Mutating an antibody Fv against a Streptomyces NERD domain-containing protein

The starting design is an antibody Fv whose heavy and light chain loops rest on helices and adjoining loops of a NERD domain-containing protein from Streptomyces. All structures and binding outcomes here are predicted by computation, and none has been measured. Residues are numbered sequentially along each chain, not by an antibody convention.

Target: MRDTGDLSARRAGDAVRRKLIELEPNPLKRAIDRRRPKSDLWSWSSGLAGEQFTGKRLNRLRRHGWYVLHALQWPTGTDVDHLAIGPAGVFSINSKRHKDKKVWYGDRAITVNGRSTPHIAASLAEARRVSDLLSRRCGIAIPVRPVIAVIDAAKVTVKNANPPVLVVEAPEIGRLLSGLTPSLDRDLMTRVYEVARREETWLSPR

Starting design: VH: QVQLQQPGAEVVKPGASVRLSCKASGYTFTNYFMNWVKQRPGQGLEWIGNIYAENGWTNHNEKFKSKATLTADTSSSTAYMQLSSLTSDDSAVYYCARDNSYKSFKYYWGQGTTLTVSS VL: DVQMTQSPASLSVSVGETVTITCRASENIFKFLAWYQQKQGKSPQLLVYAASKLAAGVPSRFSGSGSGTQYSLKINSLQSEDFGSYYCQHFLMPPFTFGSGTKLEIK

Structure prediction before any mutation:
Amino acid sequence: MRDTGDLSARRAGDAVRRKLIELEPNPLKRAIDRRRPKSDLWSWSSGLAGEQFTGKRLNRLRRHGWYVLHALQWPTGTDVDHLAIGPAGVFSINSKRHKDKKVWYGDRAITVNGRSTPHIAASLAEARRVSDLLSRRCGIAIPVRPVIAVIDAAKVTVKNANPPVLVVEAPEIGRLLSGLTPSLDRDLMTRVYEVARREETWLSPR
Amino acid sequence: QVQLQQPGAEVVKPGASVRLSCKASGYTFTNYFMNWVKQRPGQGLEWIGNIYAENGWTNHNEKFKSKATLTADTSSSTAYMQLSSLTSDDSAVYYCARDNSYKSFKYYWGQGTTLTVSS
Amino acid sequence: DVQMTQSPASLSVSVGETVTITCRASENIFKFLAWYQQKQGKSPQLLVYAASKLAAGVPSRFSGSGSGTQYSLKINSLQSEDFGSYYCQHFLMPPFTFGSGTKLEIK
Repeated sequence: MRDTGDLSARRAGDAVRRKLIELEPNPLKRAIDRRRPKSDLWSWSSGLAGEQFTGKRLNRLRRHGWYVLHALQWPTGTDVDHLAIGPAGVFSINSKRHKDKKVWYGDRAITVNGRSTPHIAASLAEARRVSDLLSRRCGIAIPVRPVIAVIDAAKVTVKNANPPVLVVEAPEIGRLLSGLTPSLDRDLMTRVYEVARREETWLSPR
Repeated sequence: QVQLQQPGAEVVKPGASVRLSCKASGYTFTNYFMNWVKQRPGQGLEWIGNIYAENGWTNHNEKFKSKATLTADTSSSTAYMQLSSLTSDDSAVYYCARDNSYKSFKYYWGQGTTLTVSS
Repeated sequence: DVQMTQSPASLSVSVGETVTITCRASENIFKFLAWYQQKQGKSPQLLVYAASKLAAGVPSRFSGSGSGTQYSLKINSLQSEDFGSYYCQHFLMPPFTFGSGTKLEIK
């Protein structure tokens, strides 16, 4: 996306869409391969749909005083699906599609059909990196809280009483975030947003 | 309440180094950046840099990057600025100031340390 | 880096008059600007933050305004205790540079 250094124009899934084009530049072949369950493009397309669903839910928060950014990309090529900045704080949000699977969140791990996942550690590490970046670029401490939006799971069970990572079914993410206790005033929300929306903020050296 | 304690004066010789201190109280030291500001006699304010006490991250005005080294000691809640290779141009008042936190809009200034570099 | 251009460098005015001090930023700073008053021999004191919000205990004769690259501090009905130096500072991103200052002298 060529948005003159302003990331607010990026749409949910833009980073994944660019990856799909990179994997298969031919648009007809890409469309066909995205429907083949064993293909790399099918796997990426499933992630794209999940990210877009969550993004639509998050976009609704904008009318309730939230700022939302999508498809934020590190220089390494990995991305942060969404950043939400609102009265309750700053959140790094990623979608995980676990169609027809049982998602269980215990004290140490999130499991999917009984298999342990790296979701907690990965989400905490990403939130830490985002927090480090924003704090340095804003020149003020900016905590970031990680959220996993679960898409199409058969069941999501959260047993952790004080979860370090918020886990929610994607249709409910707006309600979850809007229901959290306000802790951030509008000036700080705007300051974080104006820094985070700049493409140069996400470039490592500075 | 919030207090930033700075020594009133320091006198040093050209070519030496000095370490200026800013002892903080009345808040959680590791939750905030500490800023340093220079003011030469009869001159305006210059932002030198800041340090995040939690992890030691710094930002500098490029003008001061080789002159000033910022550190913090969390066990004593004290921020330090070391100024090296002192010249008469370094004679100034140096303030520490706590900036806004994520949850606070109050700006607190120390009283300043007057540094005199005398030959 | 954001550069702050402050004017005027000095003013000589009478008690009761209205003064306006301006700061121009080299790029949009989205109202992340503070105004300070500094009396001789004292630390700077916050007057205005977020371009227009008055700090606690600051008299209502002080007001800040502006957006984008241009900002102003206005002092209505100047009082004798208002003399001193005034500085703007931006808070968008480090370095948090100051304006060059305005010395306000009461005639």

Heavy Phe33, Tyr52 and Tyr102 and light Pro94 and Phe96 lie along the target's largely nonpolar stretch from Gly139 to Pro143. Light Phe30, Phe32, Phe91 and Met93 meet the charged helix bearing target Arg191, while light Glu27 and Lys53 form salt bridges with target Arg198 and Asp187, respectively. Each variant is made from, and compared with, the best design so far, called the incumbent.

Light Y49F removes the hydroxyl from a framework tyrosine with no steady hold on the target. Predicted binding is unchanged, and the incumbent stays. Phenylalanine makes no lasting contact either, so the hydroxyl probably contributes little.

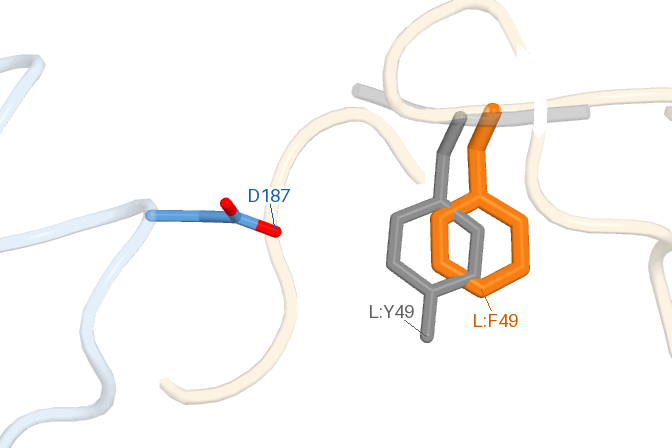
Light Y49F near target Asp187, with the old side chain in gray, the new one in orange and target residues in blue. Each close-up shows one of several predicted models, with close polar atoms joined by dashes; a bond that most other predictions lack is treated as absent in the text.

Heavy Y102F makes the same change in CDR-H3, where the tyrosine lies against target Ile142, Pro143 and Leu184. The mutation leaves predicted binding about the same and is not kept. The new ring has no persistent contact, which suggests that this patch is dispensable.

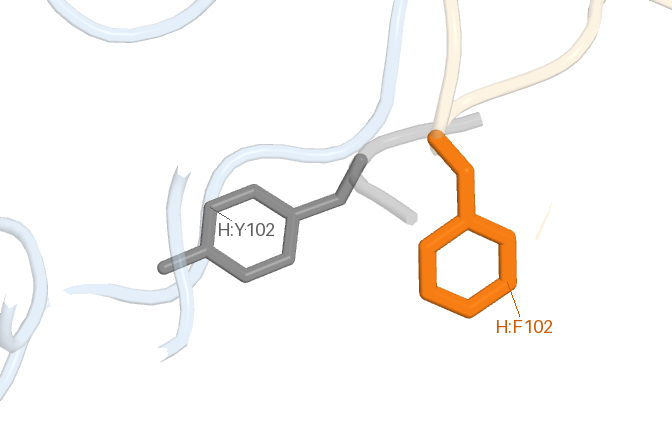
Heavy Y102F, with the old binder laid onto the new pose and no target residue close enough to draw.

Heavy F105L replaces a CDR-H3 ring resting on target Asp185 and Leu188. Predicted binding is essentially unchanged, so Phe105 remains. Leucine only grazes target Leu188 and Arg191, but heavy Tyr102 now reaches Leu188 and light Phe32 reaches Asp187, perhaps compensating.

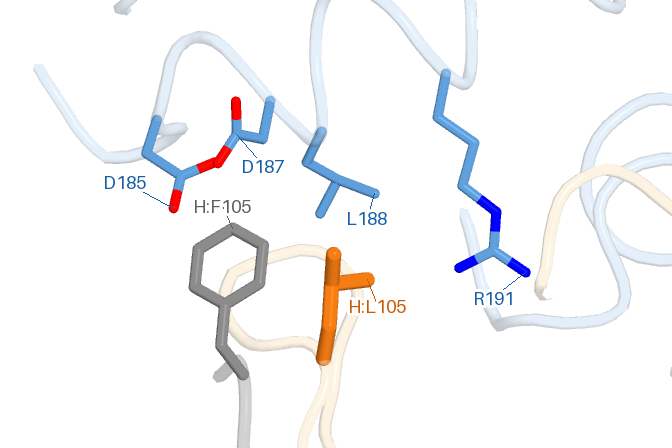
Heavy F105L with target Asp185, Asp187, Leu188 and Arg191.

Heavy N100L alters a CDR-H3 asparagine that just brushes target Ile140. The variant is expected to be a weaker binder and is discarded. Leucine sits more fully against Ile140, so the contacts do not explain the loss; asparagine may help shape the loop.

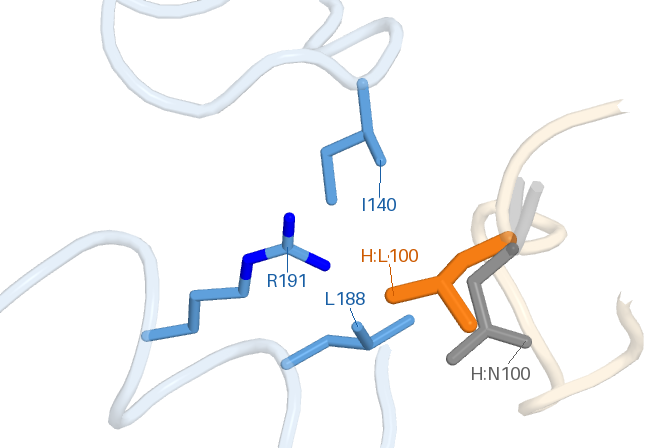
Heavy N100L with target Ile140, Leu188 and Arg191.

Light F96L exchanges the CDR-L3 ring that covers target Gly139. Predicted binding is reduced, and Phe96 stays. The variant cannot be placed reliably on the target, so its contacts are unknown. Glycine leaves the backbone exposed, and a flat ring plausibly covers it better than a branched chain.

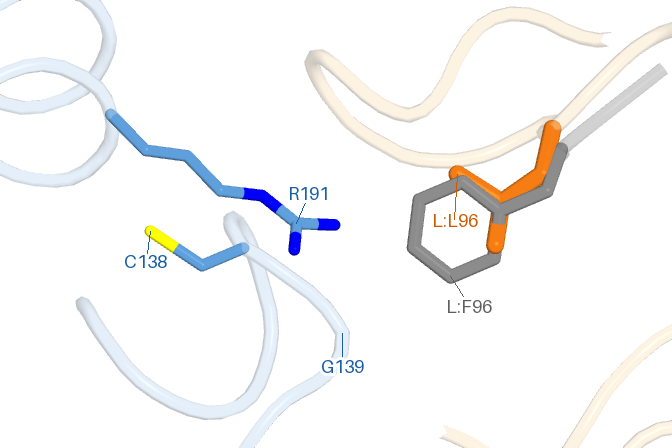
Light F96L with target Cys138, Gly139 and Arg191.

Light F32Q puts an amide in place of a CDR-L1 ring lying on target Thr190 and Arg191. Predicted binding is improved, and this variant becomes the incumbent. Glutamine keeps the Arg191 contact and hydrogen-bonds to the backbone of target Asp187. Light Ala50 also meets Asp187, although light Met93 loses touch with target Arg137. A slimmer side chain may fit this charged helix better, with the hydrogen bond a possible bonus.

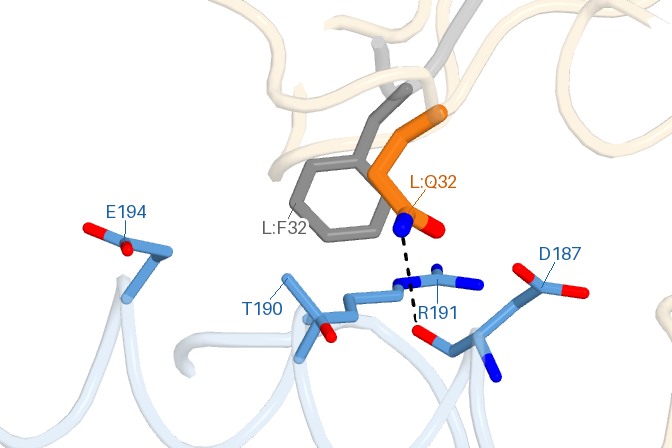
Light F32Q with target Asp187, Thr190, Arg191 and Glu194.

Light P94L changes a CDR-L3 proline that, in the incumbent, touches target Cys138 and Gly139. With predicted binding little changed, the variant is set aside. Leucine leans on target Arg137 instead, and light Phe91 and Leu92 gain contact with target Arg191 and Glu194, apparently an even trade.

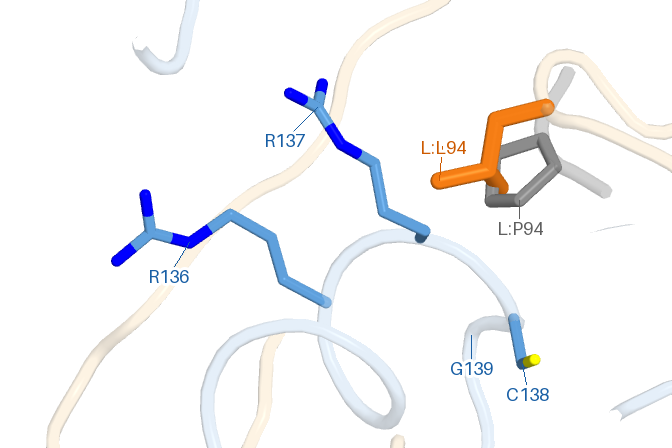
Light P94L with target Arg136, Arg137, Cys138 and Gly139.

Light P94V replaces the same proline, beside target Cys138 and Gly139, with a shorter branched residue. This variant is expected to be a stronger binder and takes over as incumbent. Valine rests on target Arg137, and their backbones form a hydrogen bond. Replacing proline frees a backbone NH, but leucine does that too, so valine's compact shape probably helps the backbones line up.

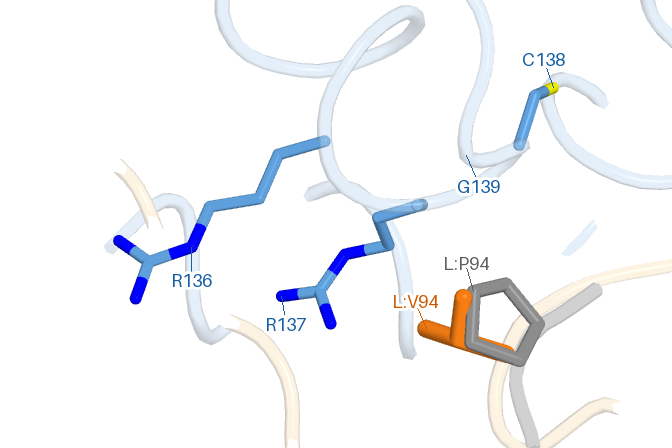
Light P94V with target Arg136, Arg137, Cys138 and Gly139.

Light Q32E + M93Q changes both the glutamine bonded to target Asp187 and the CDR-L3 methionine lying across target Arg137, Val195 and Arg198. Predicted binding is sharply reduced, and the pair is dropped. No dependable pose emerges, and neither mutation can be blamed alone. Glutamate cannot donate glutamine's hydrogen bond and may repel Asp187, while glutamine at 93 offers less nonpolar surface.

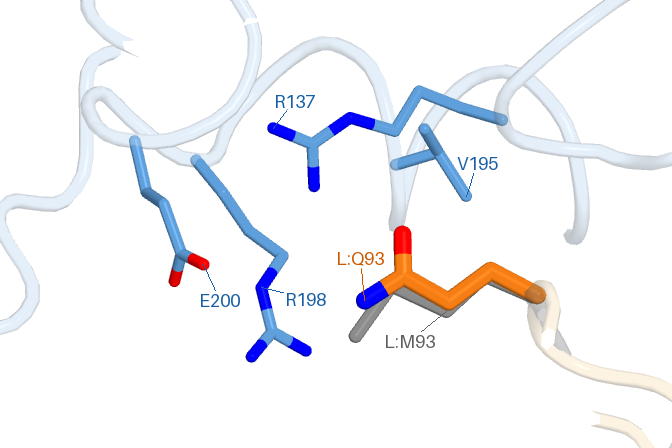
Light M93Q with target Arg137, Val195, Arg198 and Glu200.

Heavy Y102I + light Q32L removes the tyrosine on target Ile142, Pro143 and Leu184, which in this incumbent also hydrogen-bonds to the target's Val90 backbone, along with the glutamine on target Asp187 and Arg191. Predicted binding is roughly unchanged, and the incumbent stands. Isoleucine only skims target Asp185 and Leu188. Leucine lies against Asp187 and Arg191, though light Ala50 loses Asp187. Unless the mutations offset each other, neither hydrogen bond seems essential.

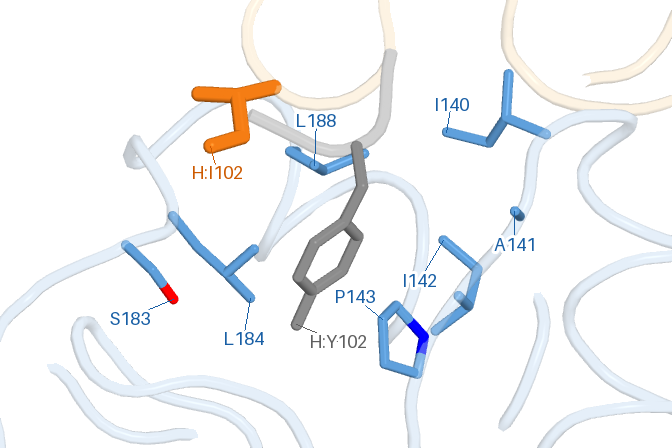
Heavy Y102I with the target's Ile140 to Pro143 stretch, Leu184 and Leu188.

Light N28Y enlarges a CDR-L1 residue in glancing contact with target Arg198. There is no clear change in predicted binding, so Asn28 stays. The tyrosine finds no steady partner and probably lies outside the useful interface.

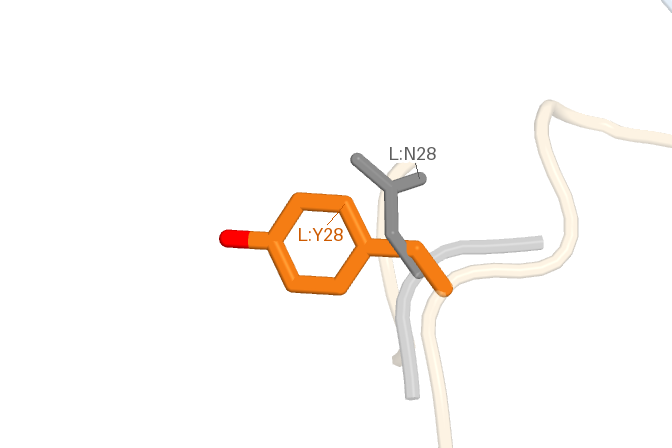
Light N28Y, with no target residue near enough to draw.

Heavy Y52L + light E27W replaces the CDR-H2 ring on target Ala141 and the CDR-L1 glutamate paired with target Arg198. The variant is expected to be a much weaker binder and is rejected. Leucine still touches Ala141, and tryptophan lies against target Arg2 and Arg198. The lost salt bridge is a plausible cause, but the smaller side chain at heavy 52 could matter too.

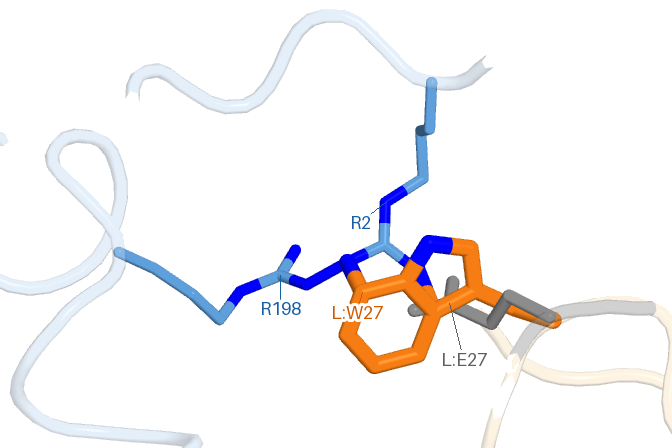
Light E27W with target Arg2 and Arg198.

Light Q32L + M93E again replaces the glutamine on target Asp187 and Arg191 and the methionine on target Arg137, Val195 and Arg198. Predicted binding is greatly reduced, leaving the incumbent in place. Leucine retains only Arg191, while glutamate forms salt bridges with Arg137 and Arg198. Because Q32L was tolerated in another pairing, suspicion falls on M93E, though it is not isolated. Ion pairs may not repay the cost of stripping water from a charge where methionine sat.

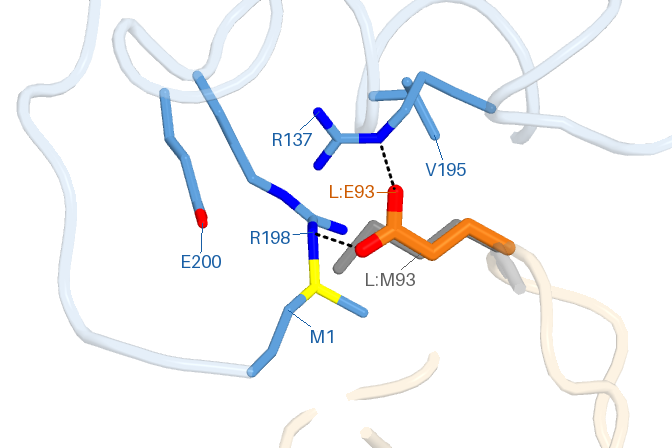
Light M93E with target Arg137, Val195, Arg198 and Glu200.

Heavy D99E + light M93Y lengthens a CDR-H3 aspartate touching target Ile140 and puts a ring in place of the methionine on target Arg137, Val195 and Arg198. Predicted binding is improved, and both mutations enter the incumbent. Glutamate keeps Ile140 and reaches target Arg191 to form a salt bridge. Tyrosine gives up Val195 but lies against Arg137 and Arg198, whose flat, charged groups often pair well with aromatic rings. Either mutation, or both, could account for the gain.

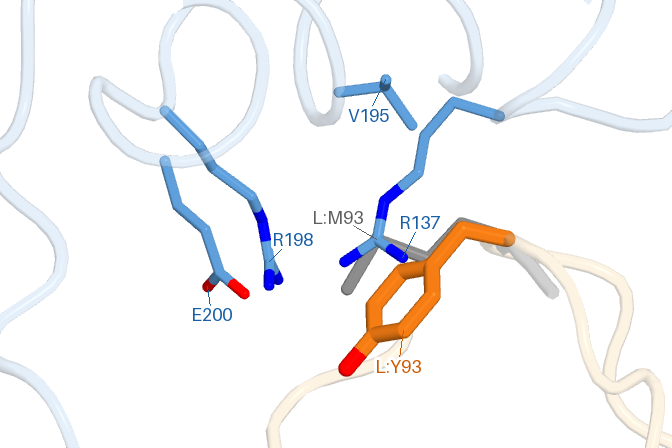
Light M93Y with target Arg137, Val195, Arg198 and Glu200.

The best design overall carries heavy D99E and light F32Q + M93Y + P94V. It is expected to be a far stronger binder than the starting design, and its interface is predicted with confidence.

Final design: VH: QVQLQQPGAEVVKPGASVRLSCKASGYTFTNYFMNWVKQRPGQGLEWIGNIYAENGWTNHNEKFKSKATLTADTSSSTAYMQLSSLTSDDSAVYYCARENSYKSFKYYWGQGTTLTVSS VL: DVQMTQSPASLSVSVGETVTITCRASENIFKQLAWYQQKQGKSPQLLVYAASKLAAGVPSRFSGSGSGTQYSLKINSLQSEDFGSYYCQHFLYVPFTFGSGTKLEIK

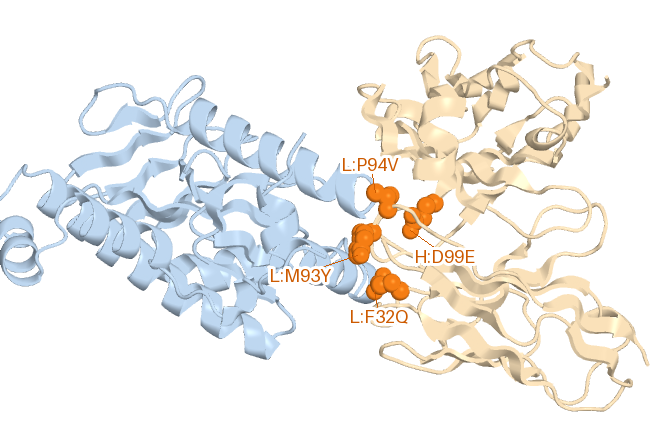
The final complex, with the target in pale blue, the binder in pale orange and side chains that differ from the start as orange spheres.

Against this target, the predictions favor a binder that covers the loop around Gly139 and engages the nearby arginines. They favor a ring at light 96 over target Gly139, compact valine at light 94 beside target Arg137, and glutamine at light 32 against target Asp187 and Arg191, where leucine may also serve. On the evidence of paired mutations, they favor tyrosine or methionine at light 93, glutamate at heavy 99 for target Arg191, and keeping light Glu27 for target Arg198 together with heavy Tyr52 on target Ala141. Heavy 102 and 105 and light 28 and 49 tolerate the changes tried, without benefit. The predictions disfavor leucine at heavy 100 or light 96 and, less certainly, glutamate at light 32 and glutamate or glutamine at light 93.